Tuning a minibinder against prephenate dehydrogenase

The target is a bacterial prephenate dehydrogenase, possibly just one domain of it: MSIAILGGTGPQGRGLALRFARAGIPVVIGSRDGTRAQSVADELNAQLGGDALIGGKALRDAVVAADEMAILAVPYSAHDATLEAIRDCCPARS

The starting design is an 88-residue minibinder: DRPFEIVKFVLDKKKQRLTFKIYLLRGGKISEKTRNIKVPINLSDDLSEDEEMDKVTAKVEKVALAILADDEAAAEFEAAADDDDDDQ

Modelled complex:
Amino acid sequence: MSIAILGGTGPQGRGLALRFARAGIPVVIGSRDGTRAQSVADELNAQLGGDALIGGKALRDAVVAADEMAILAVPYSAHDATLEAIRDCCPARS
Amino acid sequence: DRPFEIVKFVLDKKKQRLTFKIYLLRGGKISEKTRNIKVPINLSDDLSEDEEMDKVTAKVEKVALAILADDEAAAEFEAAADDDDDDQ
């Protein structure tokens, strides 16, 4: 049971990740820069002072890793680029 | 610079409404079911940016947790989505 937060390196995405983690729900932060996403996840886990409930991955990998849902927390201007990056994870349209 | 615009949480202060999207996942893929959420949110003009952000994230958390629980109450949050023509 886990949630992906796409664009989760921004202020609201980080706030959501902390809230879900404090509720005991594993989170995967997704970013176009997977290394940055992991760095933010490490920072947030340190704030929690407990288990590493927050992971960081590239956008597509975050969607694949999550079990339940993805929340889109990117600016409107990045919305299309974010959806394009995860296009393979969307339902096929022949 | 523009942290308010970074988030796909659309605040409509005139309507006191928060709009955002949740993508449901199945087997590592986005399912055909996408939840367009429109919920009331009580925002005053006197709130700081930090206070607004806290209220927004708390509301998003509550809705997401309801959806994870597969609760019929989550469907109530979607009720306005049928009426959603967001074009200008």

The binder meets the target with two strands, a loop and a helix. Its first strand makes a backbone hydrogen bond with target V74, its second with target E68 and A70, and the following loop with target C89. Its helix lies across target L16, F20 and M69, with binder D54 and E61 forming salt bridges to target R19.

Every structure and outcome here is a prediction, with no binding experiment behind it. Each candidate carries replacements in the binder and is compared with the working design, the best one up to that point.

1. V7I, K8A and Y23H alter both strands. V7 grazes the target, K8 bonds to the backbone of target V74 and leans on Y76, and Y23 bonds to target A70 and covers L72 and L83. Should this candidate bind worse than the working design? Yes, it is predicted to be far worse. It has no reliable placement, so no one replacement can be blamed.

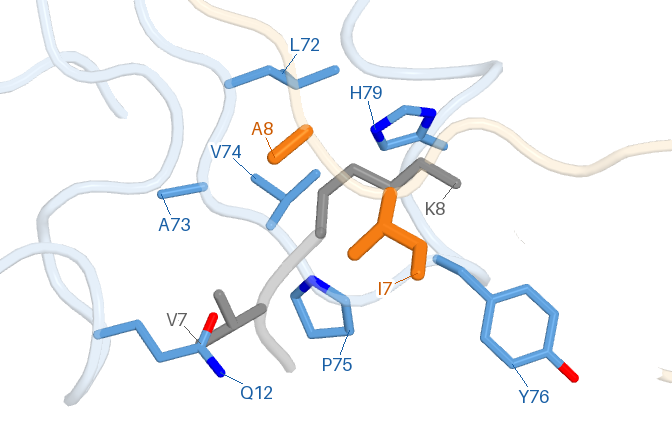
K8A and V7I near target A73, V74 and Y76, with old side chains gray, new ones orange and target residues blue. These views use one predicted model apiece and draw its polar contacts as dashes; only those that persist from model to model count as bonds in the text.

2. K8L and Y23A change the same two strand residues, while K29T alters a loop residue resting on target C89. Do they reduce binding? No, predicted binding holds. The binder shifts: L8 meets target A73, A23 keeps its backbone bond, and T29 loses steady contact. A new salt bridge from binder R26 to target E68 may offset the losses.

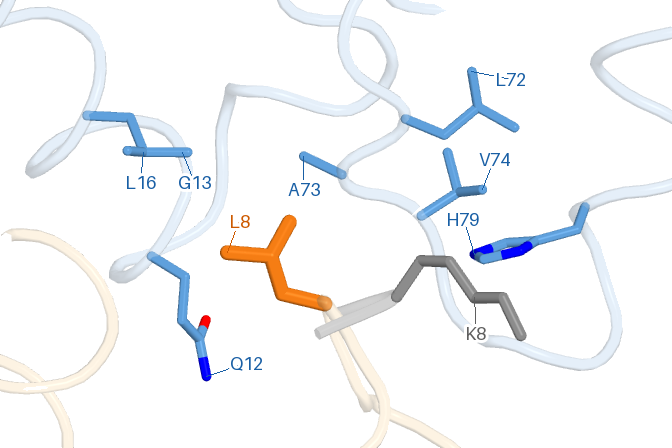
K8L near target L72, A73 and V74.

3. Y23L comes with L25V and S31F. L25 lies against target A66 and E68 through A70, and S31 brushes target P91. Is the candidate at least as good as the working design? Yes, it is predicted to match it. F31 finds no steady partner, but L23 and V25 keep their backbone bonds, which may matter more here than side-chain size.

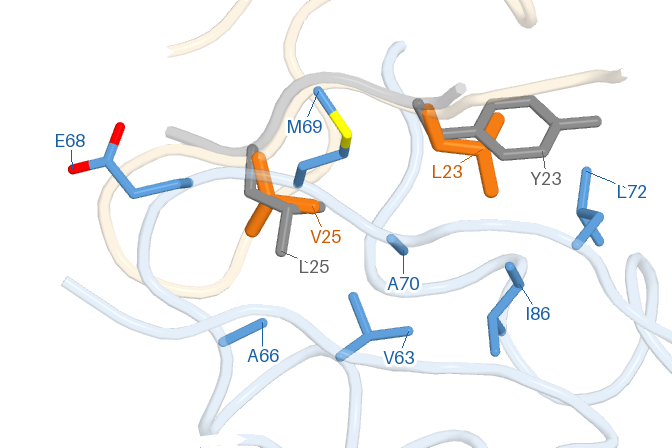
L25V and Y23L near target A66, M69, A70 and L72.

4. K29V alone changes the lysine resting on target C89. In which direction does it push binding? Nowhere, by prediction. V29 only skims C89, and binder A64 gains target M69. The lysine apparently contributes little.

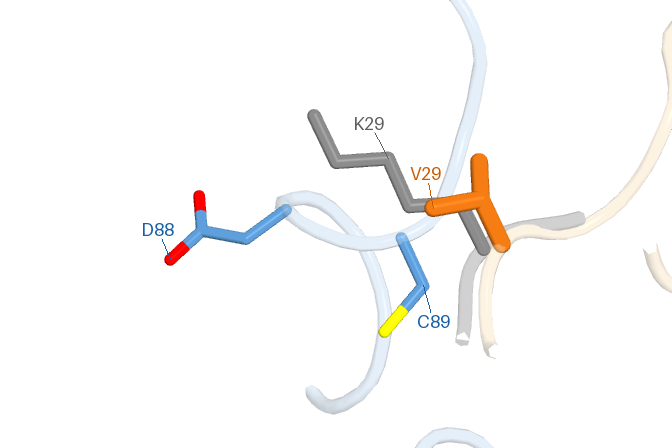
K29V beside target D88 and C89.

5. F9W, I30T and T57P come together. F9 sits among target Q12, L16 and A73, I30 against target I86 and C90, and T57 hydrogen-bonds to target R19. Should we expect weaker binding? Yes, the prediction is worse, with no dependable arrangement of the complex. Proline may disrupt the helix, or tryptophan may crowd its site, but the causes cannot be separated.

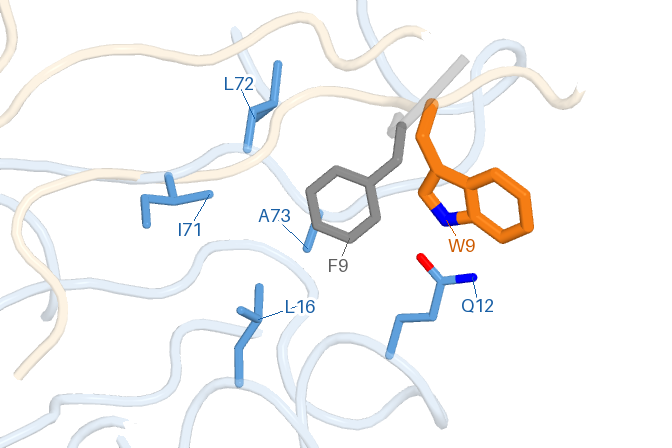
F9W, overlaid on the earlier design's pose, near target Q12, L16 and A73.

6. F9Y adds just a hydroxyl to the ring beside target Q12, L16 and A73. Does it cost binding? No, modelled binding stays about level. Y9 retains only a light touch on Q12, so the ring's original contacts seem dispensable in this pose.

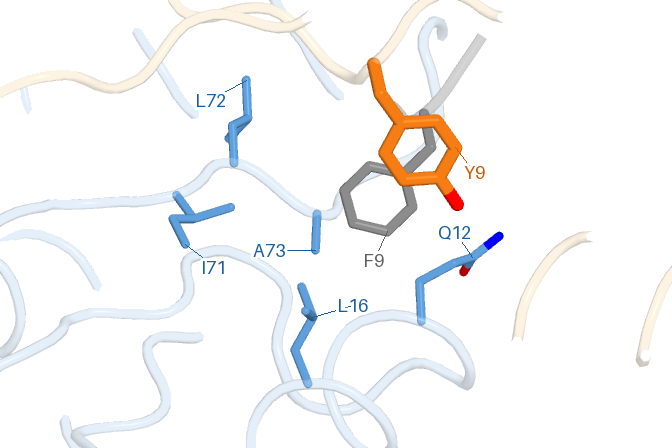
F9Y near target Q12, L16 and A73.

7. L25R puts a long, charged side chain where leucine lies against target A66 and M69 and bonds to the backbone of E68. Does it measure up to the working design? Yes, and it is predicted to surpass it by far, becoming the new working design. R25 only grazes target V63, I86, C89 and C90, but the binder moves. Its Y23 loses the backbone bond to target A70, while its F4 settles against target V63, A66 and D67. The gain probably comes from this rearrangement of the strands.

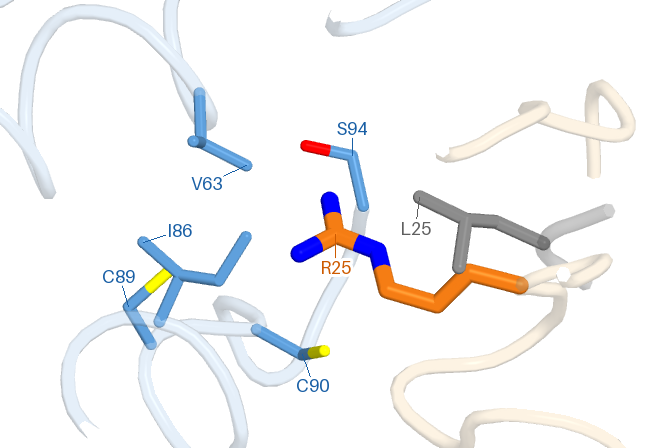
L25R near target V63, I86 and C89, with the old binder overlaid on the new pose.

8. Next come F4L, Y23L, D54N and L68M. F4 spans target V63 and A66 through A70, Y23 touches target L83, D54 pairs with target R19, and L68 meets target I3, E68 and M69. Which way does binding move? It is predicted to stay put. L4 covers less, L23 still reaches L83, N54 hydrogen-bonds to R19, and M68 adds target M1. These conservative replacements seem to preserve enough of each role.

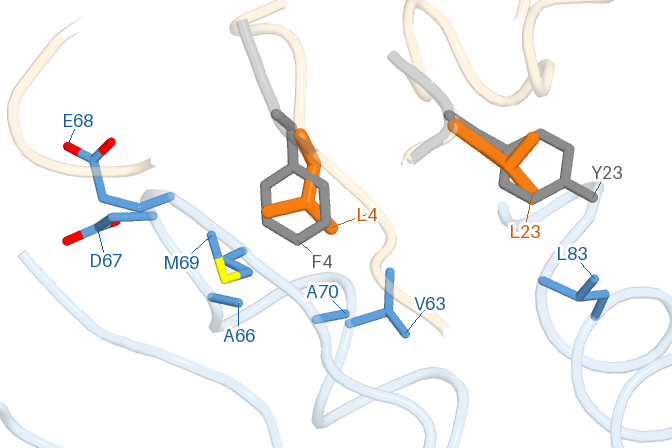
F4L and Y23L near target A66, M69 and L83.

9. Y23L now comes alone, replacing the ring against target L83. Should this candidate bind worse? Yes, far worse in the prediction. The binder shifts, L23 bonds to the backbone of target A70, and binder E5 loses its backbone bonds to target E68 and A70. This resembles a return to the earlier strand pairing, though the contacts do not explain why candidate 8 tolerates the same leucine.

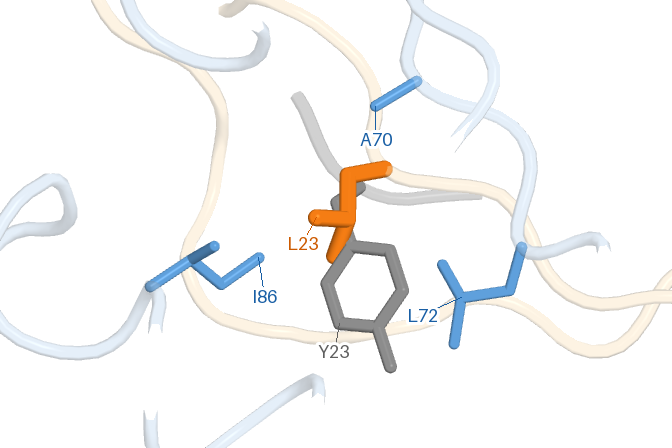
Y23L near target A70, L72 and I86, with the old binder overlaid on the new pose.

10. R25H replaces the arginine skimming target V63, I86, C89 and C90. Does it reduce binding? Yes, predicted binding drops sharply, and no trustworthy pose emerges. Histidine may fit poorly here, but there are no contacts to show why.

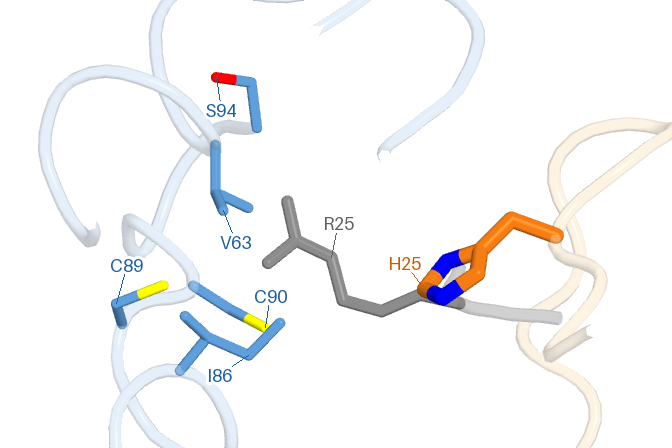
R25H, overlaid on the earlier design's pose, near target V63, I86 and C89.

11. F4L joins D54R and A58I. F4 covers the stretch around target A66, D54 forms a salt bridge with target R19, and A58 grazes that arginine. Does the candidate clear the working design's bar? Yes, it is predicted to equal it. L4 keeps target A66, E68 and M69, R54 has no steady partner, and I58 leans on R19. The salt bridge looks expendable, at least in this combination.

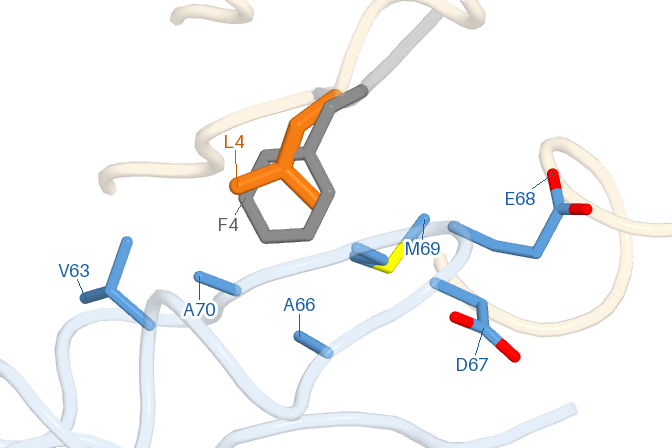
F4L near target A66, E68 and M69.

12. E61W replaces a glutamate that pairs with target R19 and touches F20. Where does it send binding? Neither up nor down, by prediction. W61 lies against both residues and hydrogen-bonds to the backbone of R19, plausibly making up for the lost charge pair.

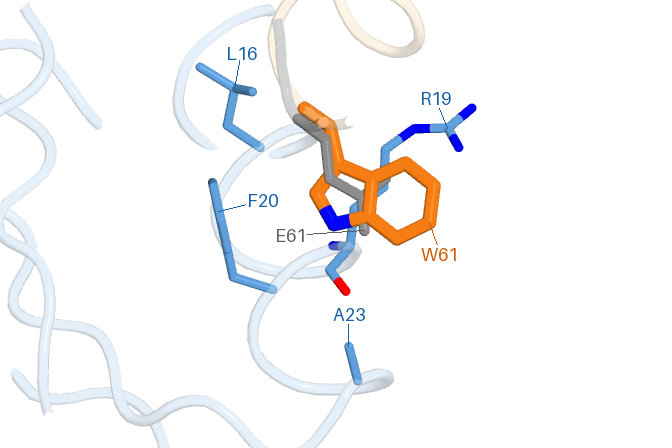
E61W beside target R19 and F20.

13. E61H changes the same partner of target R19, alongside R2M and K29A at loop positions without steady contacts. Should binding be worse? No, it is expected to be about the same. M2 brushes target E68, A29 brushes target R87, and H61 makes the contacts that tryptophan does. Position 61 apparently does not require a negative charge.

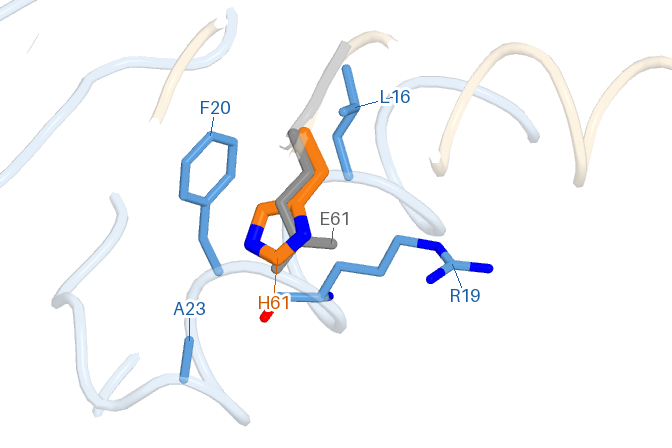
E61H beside target R19 and F20.

14. F4L comes with E5P and T57N. F4 covers the stretch around target A66, E5 bonds to the backbone of target E68 and A70, and T57 touches target L16 and R19. Do these weaken binding? No, they are predicted to strengthen it, and all three enter the working design. L4 covers less, P5 keeps the A70 bond, and N57 hydrogen-bonds to both the side chain and backbone of target Q12. Binder R25 also gains a bond to the backbone of target I86. Proline may steady the strand and the amide suits Q12, but neither is tested alone.

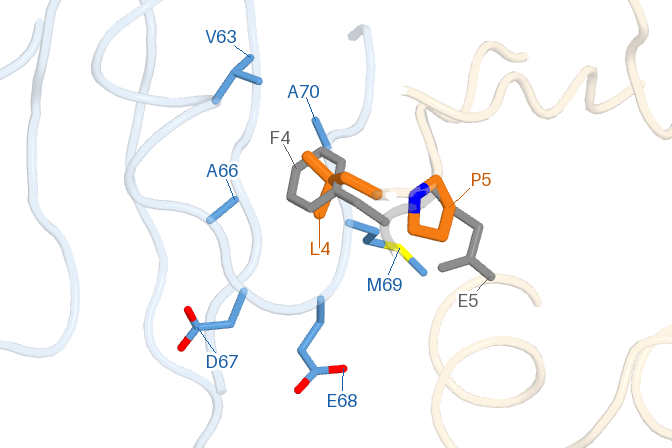
F4L and E5P near target E68, M69 and A70.

15. Consider I6K, F9M, M53T and A58Q. I6 touches target I86, F9 target Q12, L16 and I71, M53 target P11 and Q12, and A58 just reaches target R19. Is this as good as the working design? No, it is predicted to fall far short. The binder shifts, K6 pairs with target E68, and binder L4 loses target A66, E68 and M69. M9 keeps I71, T53 keeps Q12, and Q58 meets R19. Trading a hydrophobic contact for a charge pair may pull the strand out of place, though any of the four could contribute.

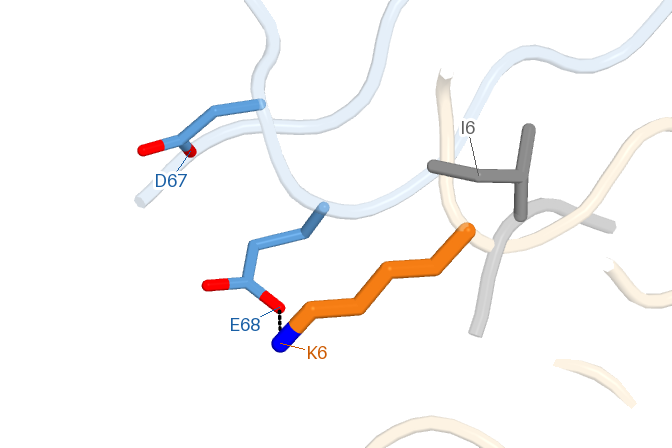
I6K near target D67 and E68, with the old binder overlaid on the new pose.

16. D1Q, R25L and M53N follow. D1 has no steady partner, R25 touches target V63 and bonds to the backbone of I86, and M53 covers target P11 and Q12. In which direction do they push binding? Upward, by prediction, and all three are carried forward. L25 now rests on target C89 and P91, while N53 only brushes its old partners. Q1 grazes target P91 and R93, and binder R2 and L4 also reach this loop, which may explain the gain. Arginine at 25 is evidently unnecessary in this setting.

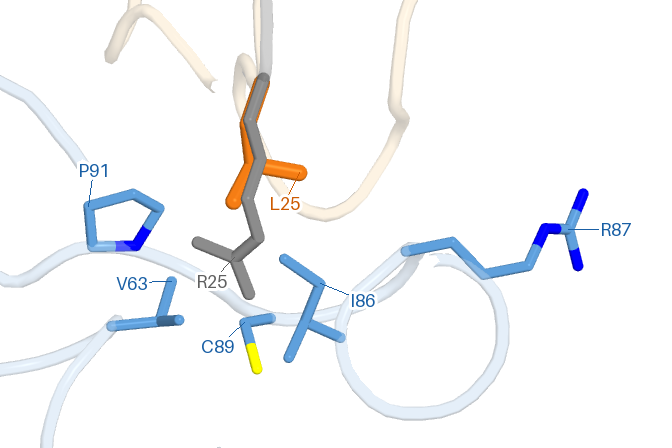
R25L near target I86, C89 and P91.

17. E52I, N53Y, A58V and L68M all alter the helix. E52 has no steady contact, N53 skims target P11 and Q12, A58 skims target R19, and L68 touches target E68 and M69. Should the candidate bind worse? No, it is predicted to bind better and becomes the working design. Y53 lies against P11 and Q12, its backbone hydrogen-bonding to Q12, and M68 extends to target I25. I52 and V58 add no new contacts, so fuller coverage at 53 and 68 is a plausible, unisolated reason.

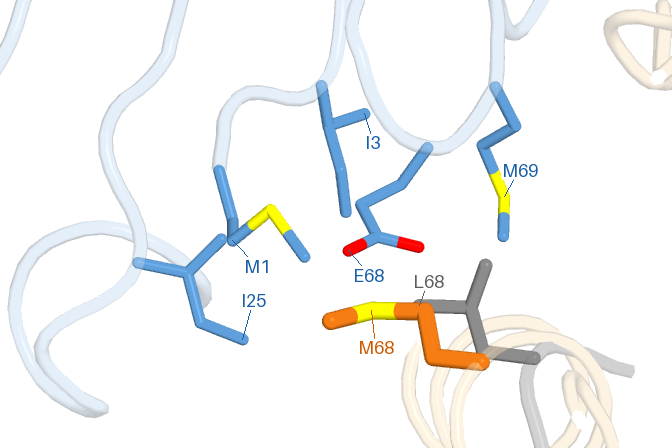
L68M near target I25, E68 and M69.

18. P5R, K8F, F9Y and E61Q come together. P5 touches target M69, K8 target L72 and H79, and F9 target Q12, I71 and A73, while E61 pairs with target R19. Do they reduce binding? Yes, predicted binding falls. F8 adds target Y76 and Y9 keeps its neighbors, but R5 loses M69 and Q61 trades the salt bridge for hydrogen bonds. Binder G28 and I30 also lose backbone bonds to target C89 and R87, which may outweigh the added contacts.

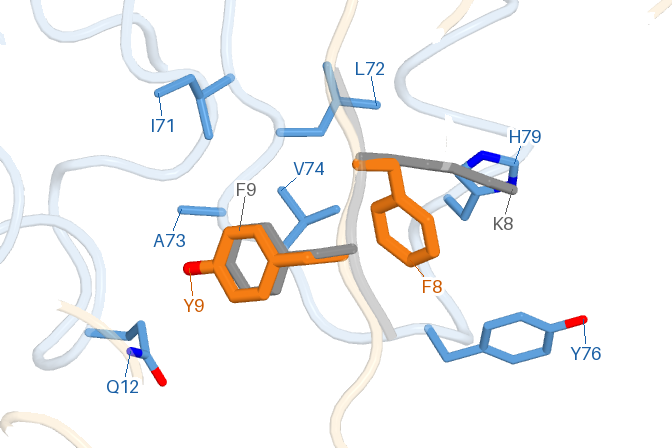
F9Y and K8F near target I71, L72, A73 and Y76.

Candidate 17 is the best overall, predicted to bind far better than the start, with a confidently modelled interface. It carries D1Q, F4L, E5P, E52I, M53Y, T57N, A58V and L68M, with leucine restored at 25.

Its sequence is: QRPLPIVKFVLDKKKQRLTFKIYLLRGGKISEKTRNIKVPINLSDDLSEDEIYDKVNVKVEKVALAIMADDEAAAEFEAAADDDDDDQ

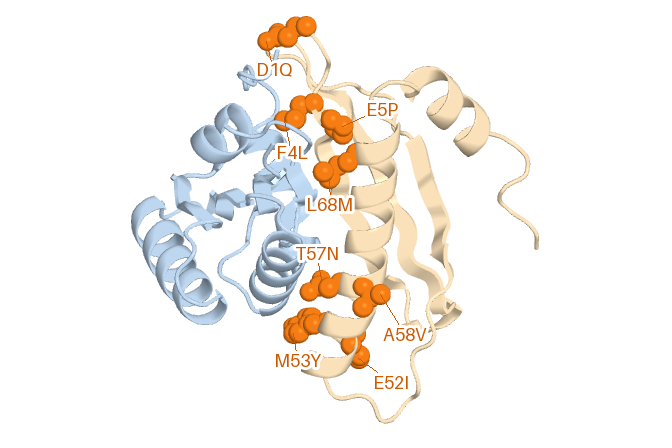
The final complex, with the target pale blue, the binder pale orange and side chains that differ from the start as orange spheres.

For this target, the predictions favor a first strand whose positions 5 and 7 bond to the backbone of target A70 and L72, and a loop whose positions 28 and 30 bond to target C89 and R87. Hydrophobic side chains support this pairing: L4 and P5 at target M69, I6 at target I86, F9 at target I71, the ring of Y23 at target L83, and L25 at target C89 and P91.

On the helix, they favor a sizeable side chain at 53 over target P11, an amide at 57 for target Q12, and nonpolar residues at 60, 64, 67 and 68 across target L16, F20, I25 and M69. Positions 54 and 61 pair with target R19 in the best design, but each tolerates other chemistry, as does position 29.

The predictions argue against histidine at 25 and against shrinking Y23 to leucine on its own once the first strand is paired with target A70. Lysine at 6 and proline at 57 are suspect too, though each appears only in combination. Above all, be wary of replacements that add a local contact while disturbing the backbone pairing.